Engineer: The target is a molybdopterin-guanine dinucleotide biosynthesis protein B (MobB) domain-containing protein from Thermoplasmata.

Target sequence: MNPTCIGIYGKSNTGKTSLIVDIIKKLSDEEIKVATIKITNKEIGMDREDKDTWKHKTAGAELVVFSSATDTDFLINRKIRTNDILNHIGKFGKYDIIIIEGANEQNIPKIRLGDIKKRQNTIYTYTGDFDEVIKIIKNIIKER

Starting nanobody, numbered sequentially: EVQLVESGGGLVQAGGSLRLSCVASGIILSKYLMAWYRQPPGNERDWVATIFAKRKSTADSVKGRFTVSRDNAKNTLYLQMNSLEPEDTATYYCWDYKNNIWGQGTLVTVSS

Here is the predicted structure of the unmutated complex.
């Protein structure tokens, strides 16, 4: 079975992240379980040089886990293909939908923001109709 | 046993038309999300068109020339291809989102 996912893409500063946040809030309010992936080609990480976890990484750890009273962070120190990320997410829990910011994979259904060049498998171009986006996502969830 | 079988490919002259079919067995085709892809010789597979609920979306390279449709009574997905060009030469595949299943493909060759 294919992981239930949808991509959202568009130019920087076109409200892409804001739309995703609004989608998460709407779905979460309805007790729909959401996971997200953000994809970038930039050579950056979320960890910082002055953290203990960064010291573990630079000493050669291939995986660093930070576990606190509220949160668990898995820091994998290599590039993982999107399809492998999707498979790994399924091992952490049951999610109704995975929202992928910046998806470019050919067989991931996608919503386009703005007039950027249409990527493969674009099923809808967002023009401000938030209810239609939610309907699309719910139909994808229902199809699973 | 789930299968998708494409048919309707063949040799056609530039400017011509062809209609591809994709018949499903072992599943009921989703009325929400089905797609056509193509693989030109020596190249990676490219998206052509998607049908999802009441919507259709096509790649810019085929917009206005290709139309995806389906007949739920026949459990069949179609691709109507008009105004064919030599760059449309490819093996055409149908794809079912729900099961992530591909057909074996049908070859379309467009000659000048």
């Amino acid at each position: 079975m294919n992981p239930t996912c949808i991509g959202i893409y568009g130019k920087s500063n076109t409200g892409k992240t804001s739309l995703i946040v609004d989608i998460i809030k709407k779905l979460s309010d309805e007790e729909i379980k959401v996971a997200t992936i953000k994809i970038t080609n930039k050579e950056i990480g979320m960890d910082r040089e002055d953290k203990d976890t960064w010291k573990h990484k630079t000493a050669g750890a291939e995986l660093v886990v930070f576990s606190s009273a509220t949160d668990t962070d898995f820091l994998i120190n290599r590039k993982i293909r999107t399809n492998d990320i999707l498979n790994h997410i399924g091992k952490f829990g049951k999610y109704d939908i995975i929202i992928i910011e910046g998806a470019n994979e050919q067989n991931i259904p996608k919503i386009r923001l703005g007039d950027i060049k249409k990527r493969q498998n674009t099923i809808y171009t967002y023009t401000g109709d938030f209810d239609e986006v939610i309907k699309i996502i719910k139909n994808i969830i229902k199809e699973r | 046993e789930v299968q998708l079988v494409e048919s309707g490919g063949g040799l056609v002259q530039a400017g011509g038309s062809l209609r591809l079919s994709c018949v499903a067995s072992g599943i009921i085709l989703s009325k929400y999300l089905m797609a056509w892809y193509r693989q030109p010789p020596g190249n990676e597979r490219d998206w052509v068109a998607t049908i999802f609920a009441k919507r259709k979306s096509t790649a810019d390279s085929v917009k206005g020339r290709f139309t995806v449709s389906r007949d739920n009574a026949k459990n069949t997905l179609y691709l109507q291809m008009n105004s064919l060009e030599p760059e449309d030469t490819a093996t055409y595949y149908c794809w079912d989102y729900k099961n992530n299943i591909w057909g074996q493909g049908t070859l379309v060759t467009v000659s000048s």

Analyst: All structures and changes in binding here are computed predictions, not laboratory measurements.

Engineer: What does Y32F+F52W do, in the binder's CDR1 and CDR2?

Analyst: It ranks worse. Binder Y32 originally rests against target N139 and E143, and F52 against target I123, I136, N139 and I140. The variant cannot be placed reliably on the target, so there are no new contacts to explain the decline.

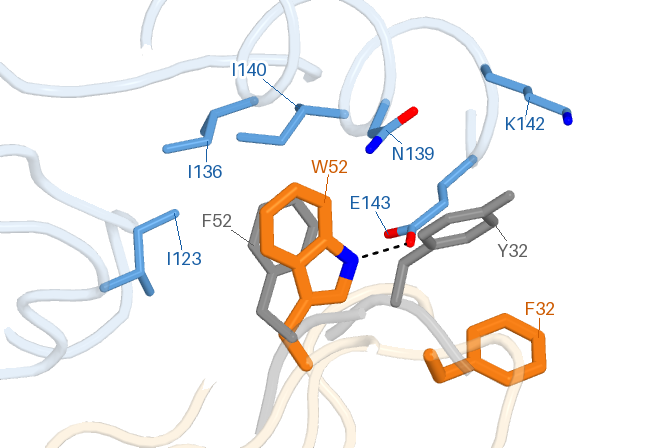
Y32F+F52W near target I123, I136, N139, I140 and E143, with old side chains gray, new ones orange and target residues blue. Only one of the repeated predictions is pictured each time, with dashes for its possible hydrogen bonds; the discussion ignores those that don't recur across predictions.

Engineer: What about S30N+Y32F+K98R, spanning CDR1 and CDR3?

Analyst: Predicted binding is about the same. Binder position 30 loses its hydrogen bond to target E143, and F32 keeps E143 but leaves N139. Where K98 only grazed the target, R98 bonds to the E143 backbone and meets R144. These changes may offset each other.

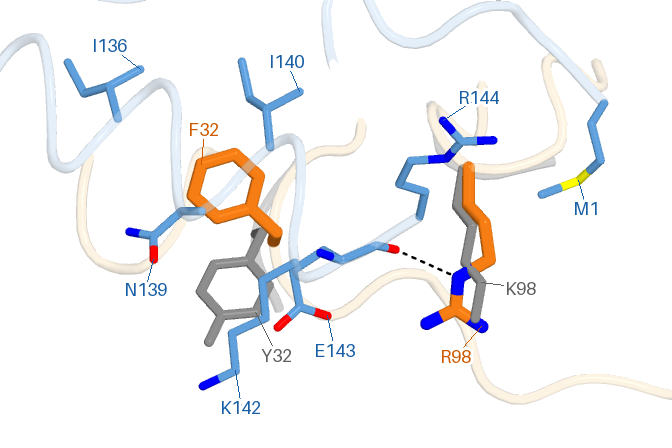
K98R and Y32F beside target N139, E143 and R144.

Engineer: And F52W alone?

Analyst: The ranking holds about level. Tryptophan covers the same target residues as phenylalanine and adds a hydrogen bond to E143, while other bonds come and go elsewhere. The larger ring seems tolerated here, without a net benefit.

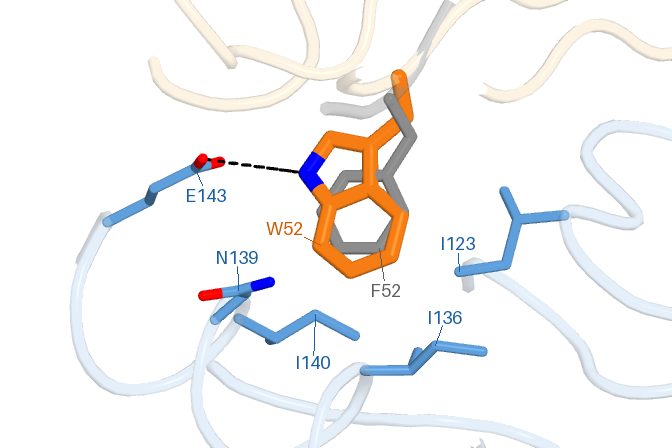
F52W among target I123, I136, N139, I140 and E143.

Engineer: How does F52V+S57P+Y97F fare, across CDR2 and CDR3?

Analyst: Predicted affinity is essentially unchanged. Binder V52 retains only target I123, and P57 trades a hydrogen bond to the target T122 backbone for packing against T122 and I123. Lacking the hydroxyl, F97 loses the bond to the target C5 backbone but still covers P109 and I140. The remaining nonpolar contacts may be enough to compensate.

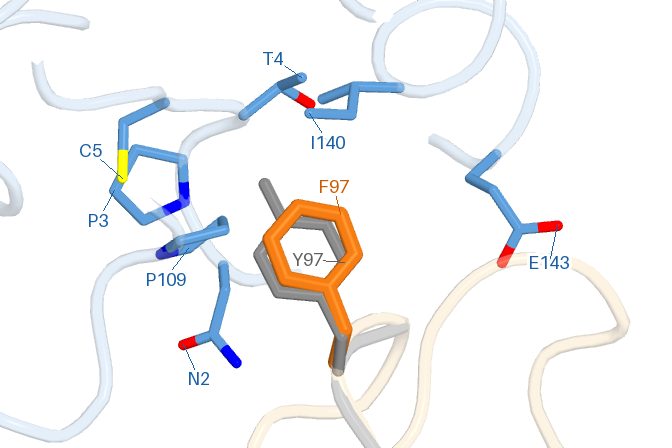
Y97F near target C5, P109 and I140.

Engineer: What happens with R55E in CDR2?

Analyst: It also ranks about the same. Binder R55 lies against target Y124 and forms a salt bridge with E132, whereas glutamate puts a negative charge beside E132. That looks unfavorable, and although binder K98 gains contact with target R144, the contacts do not readily explain the neutral result.

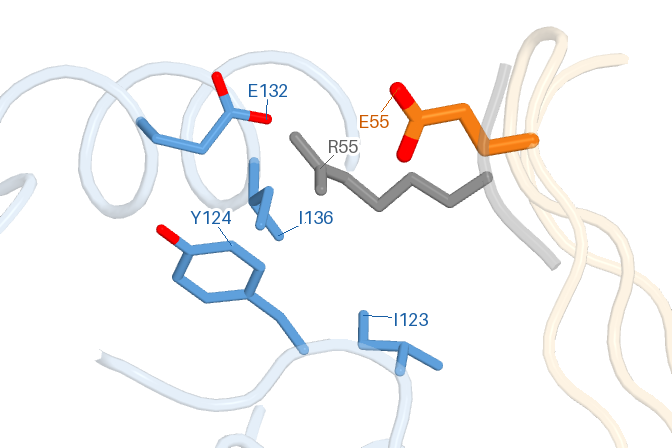
R55E beside target Y124 and E132.

Engineer: And Y97V+K98T in CDR3?

Analyst: The modelled interface deteriorates, so the starting sequence remains the working design. Binder Y97 had bonded to the target C5 backbone and covered P109 and I140, while K98 made little contact. No dependable pose emerges for the variant. Losing the ring is a plausible cause, but the pair does not isolate it.

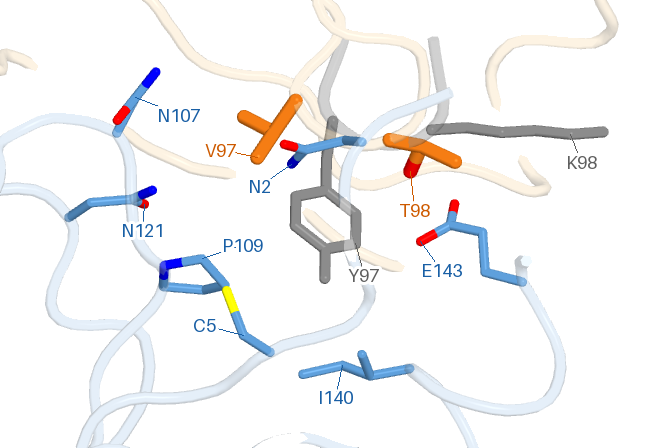
Y97V+K98T laid onto the earlier design's pose, near target C5, P109, I140 and E143.

Engineer: What does Y32A+K98R give?

Analyst: Predicted binding is stronger, and this becomes the working design. Binder A32 gives up most of the tyrosine's contact. R98 now lies against target M1 and R144, hydrogen-bonds to T4 and the backbones of N2 and I140, and forms a salt bridge with E143. Binder Y97 also gains bonds to target N2 and P3. Since K98R brought no gain alongside S30N+Y32F, the small alanine may let arginine settle differently, though neither substitution is tested alone.

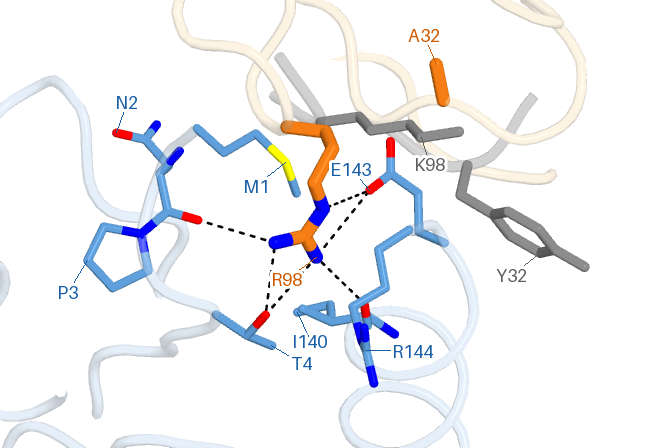
Y32A+K98R with target M1, N2, T4, I140, E143 and R144.

Engineer: On that background, what about R55N?

Analyst: Predicted affinity increases greatly, and the substitution is carried forward. Arginine's salt bridge to target E132 and its packing against Y124, E132 and I136 give way to a hydrogen bond with E132. A compact, neutral amide may fit more easily beside this helix, but the contacts alone do not account for so large a gain.

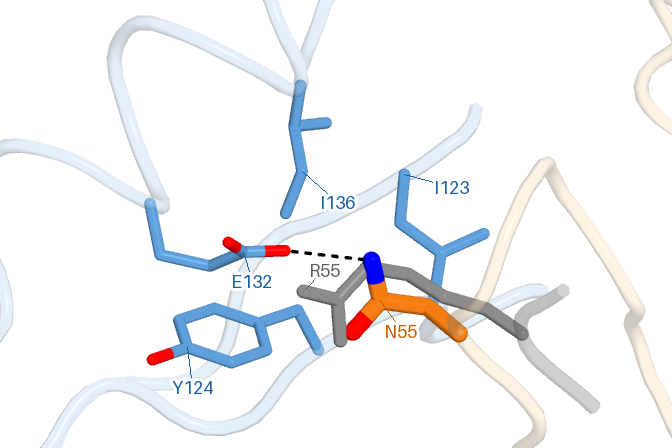
R55N near target Y124, E132 and I136.

Engineer: How does R98S in CDR3 compare?

Analyst: It ranks far worse. Serine still hydrogen-bonds to target E143 and, through its backbone, to R144, but the salt bridge and the links to M1, N2, T4 and I140 disappear. Arginine's length and charged tip probably let it tie the target's two ends together, a span serine cannot cover.

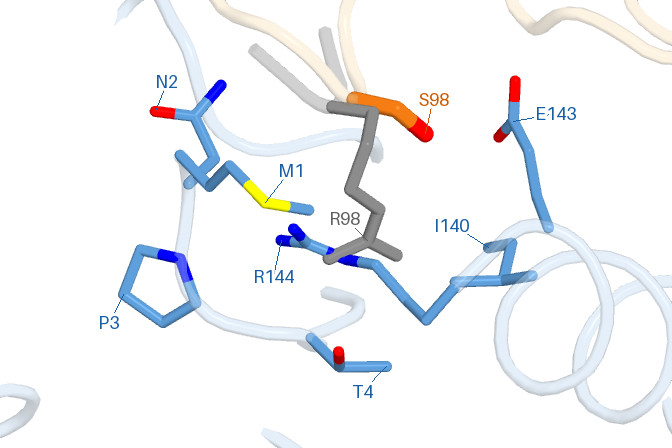
R98S amid target M1, N2, T4, I140, E143 and R144.

Engineer: What follows from F52Y in CDR2?

Analyst: Predicted binding is much weaker. Tyrosine keeps the contacts with target I136, N139 and I140, reaches E143, and adds hydrogen bonds to the N139 and I140 backbones. However, binder R98 loses its salt bridge to target E143, and binder D46 its bond to Q120. Accommodating the hydroxyl may disturb interactions worth more than those it adds.

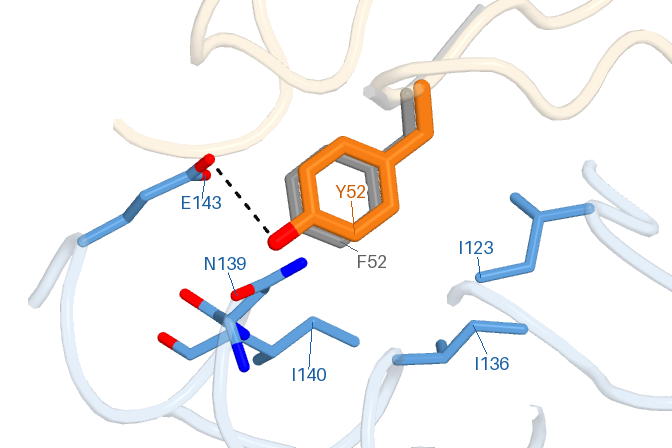
F52Y against target I136, N139, I140 and E143.

Engineer: And Y97D+N100S in CDR3?

Analyst: The modelled interface deteriorates sharply. Binder D97 gains a salt bridge to target R144, but sits near the like-charged E143 and abandons P109 and the P3 and C5 backbones. S100 only brushes target N2, where asparagine had packed. Binder R98 also loses bonds to target N2, T4 and I140, suggesting that the pair unsettles the loop.

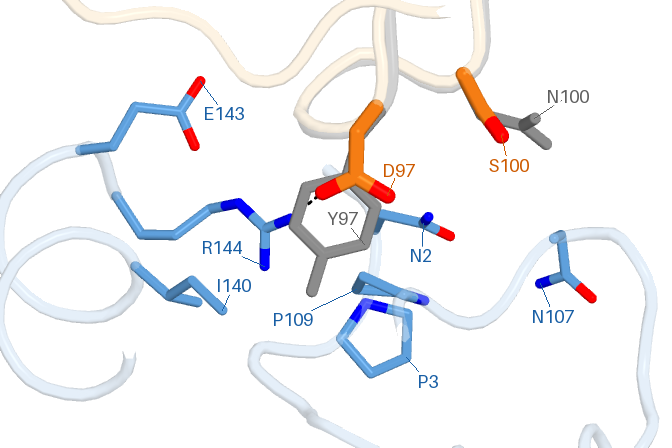
Y97D+N100S near target N2, P109, E143 and R144.

Engineer: What about Y97T by itself?

Analyst: That is expected to hurt. Threonine keeps the backbone bond to target N2 and meets N107, but loses P109 and the bonds to P3 and C5. Contacts shift elsewhere too. A short side chain apparently cannot replace the ring lying against the target's proline.

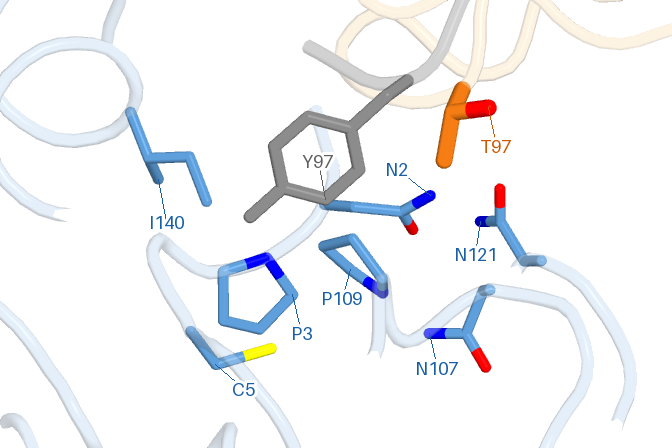
Y97T beside target N2, P3, C5, N107 and P109.

Engineer: And Y97W?

Analyst: It ranks better and joins the working design. Tryptophan preserves the contacts with target N2 and P109, reaches I140, and bonds to the N107 backbone in place of P3 and C5. The broader ring probably fills this nonpolar patch more fully while still offering a hydrogen-bond donor. Binder K54 also gains a salt bridge to target E132.

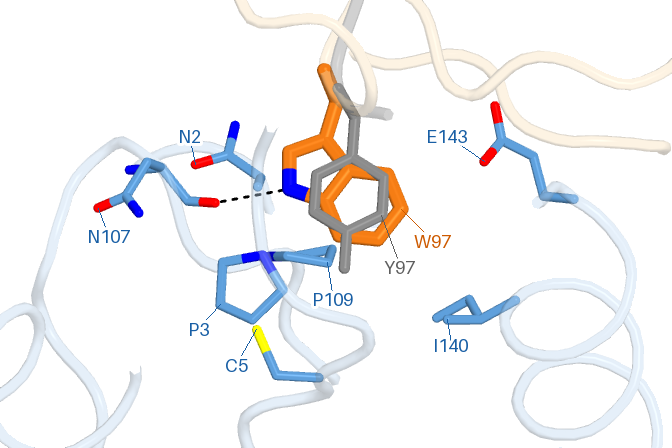
Y97W with target N2, N107, P109 and I140.

Engineer: What does S57Y do in CDR2?

Analyst: Predicted affinity decreases steeply. Serine bonded to the target T122 backbone and touched I123. Tyrosine spreads across K118, T122, I123 and Y124 and bonds to T125, yet binder K54 and N55 lose their salt bridge and hydrogen bond to target E132. The bulky ring may push CDR2 out of position.

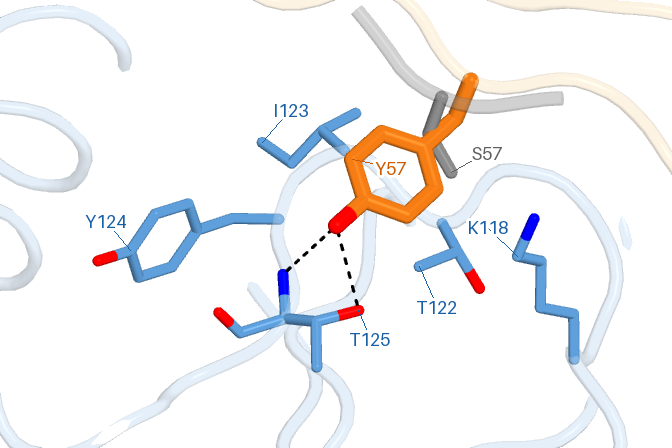
S57Y along target K118, T122, I123, Y124 and T125.

Engineer: How about A53M+K56V+S57G in the same loop?

Analyst: The modelled interface improves, and all three enter the working design. Binder M53 rests against target N139, which alanine scarcely reached. Position 56 stays marginal to target I123, and G57 gives up the bond to T122. Binder T50 gains contact with target I123 as L33 loses it. Added packing or a more adaptable loop could be responsible, but no single substitution can be credited.

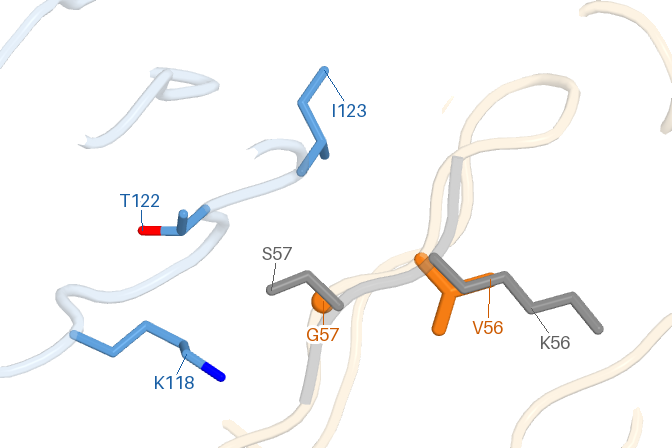
S57G and K56V near target K118, T122 and I123.

Engineer: What happens with N99R+N100Y in CDR3?

Analyst: Predicted binding is weaker. Both asparagines made little contact, whereas R99 forms a salt bridge with target E143 and Y100 lies against target N2 and N107. Meanwhile, binder framework residue Y37 exchanges its hydrogen bonds to target Q106, Q120 and N121 for a bond to the Q106 backbone. That rearrangement may outweigh the local gains.

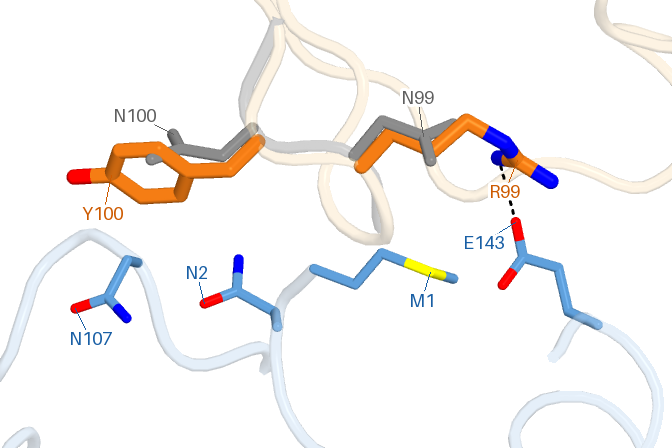
N99R+N100Y beside target M1, N2, N107 and E143.

Engineer: Which design ranks best overall?

Analyst: The one carrying Y32A+A53M+R55N+K56V+S57G+Y97W+K98R, which ranks far better than the start and has a confidently predicted interface.

Its sequence: EVQLVESGGGLVQAGGSLRLSCVASGIILSKALMAWYRQPPGNERDWVATIFMKNVGTADSVKGRFTVSRDNAKNTLYLQMNSLEPEDTATYYCWDWRNNIWGQGTLVTVSS

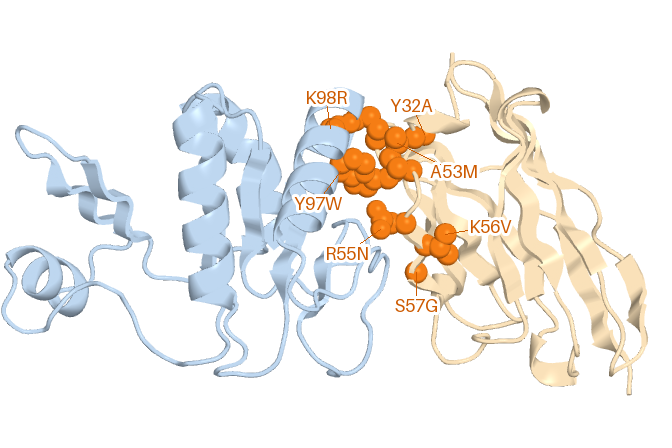
The whole final complex, with the target pale blue, the binder pale orange and side chains that differ from the start as orange spheres.

Engineer: What does this target want from a binder?

Analyst: In CDR3, the predictions favor an aromatic residue at 97, with tryptophan the best tried, against target P109 and I140. Next to it they favor arginine at 98, accompanied by alanine at 32, linking the target's N-terminus to E143.

In CDR2, they favor keeping phenylalanine at 52 against target I123, N139 and I140, asparagine at 55 facing target E132, and M53, V56 and G57 as a set. Binder Y37, W47, T50, T58 and D60, never varied here, supply aromatic and polar contacts around target Q106 and K118 through N121.

The predictions disfavor small residues at binder position 97, serine at 98, tyrosine at 52 or 57, and the pairs Y32F+F52W and N99R+N100Y. Several of these add local contacts while established ones disappear, so a substitution is best judged by what happens across the whole modelled interface.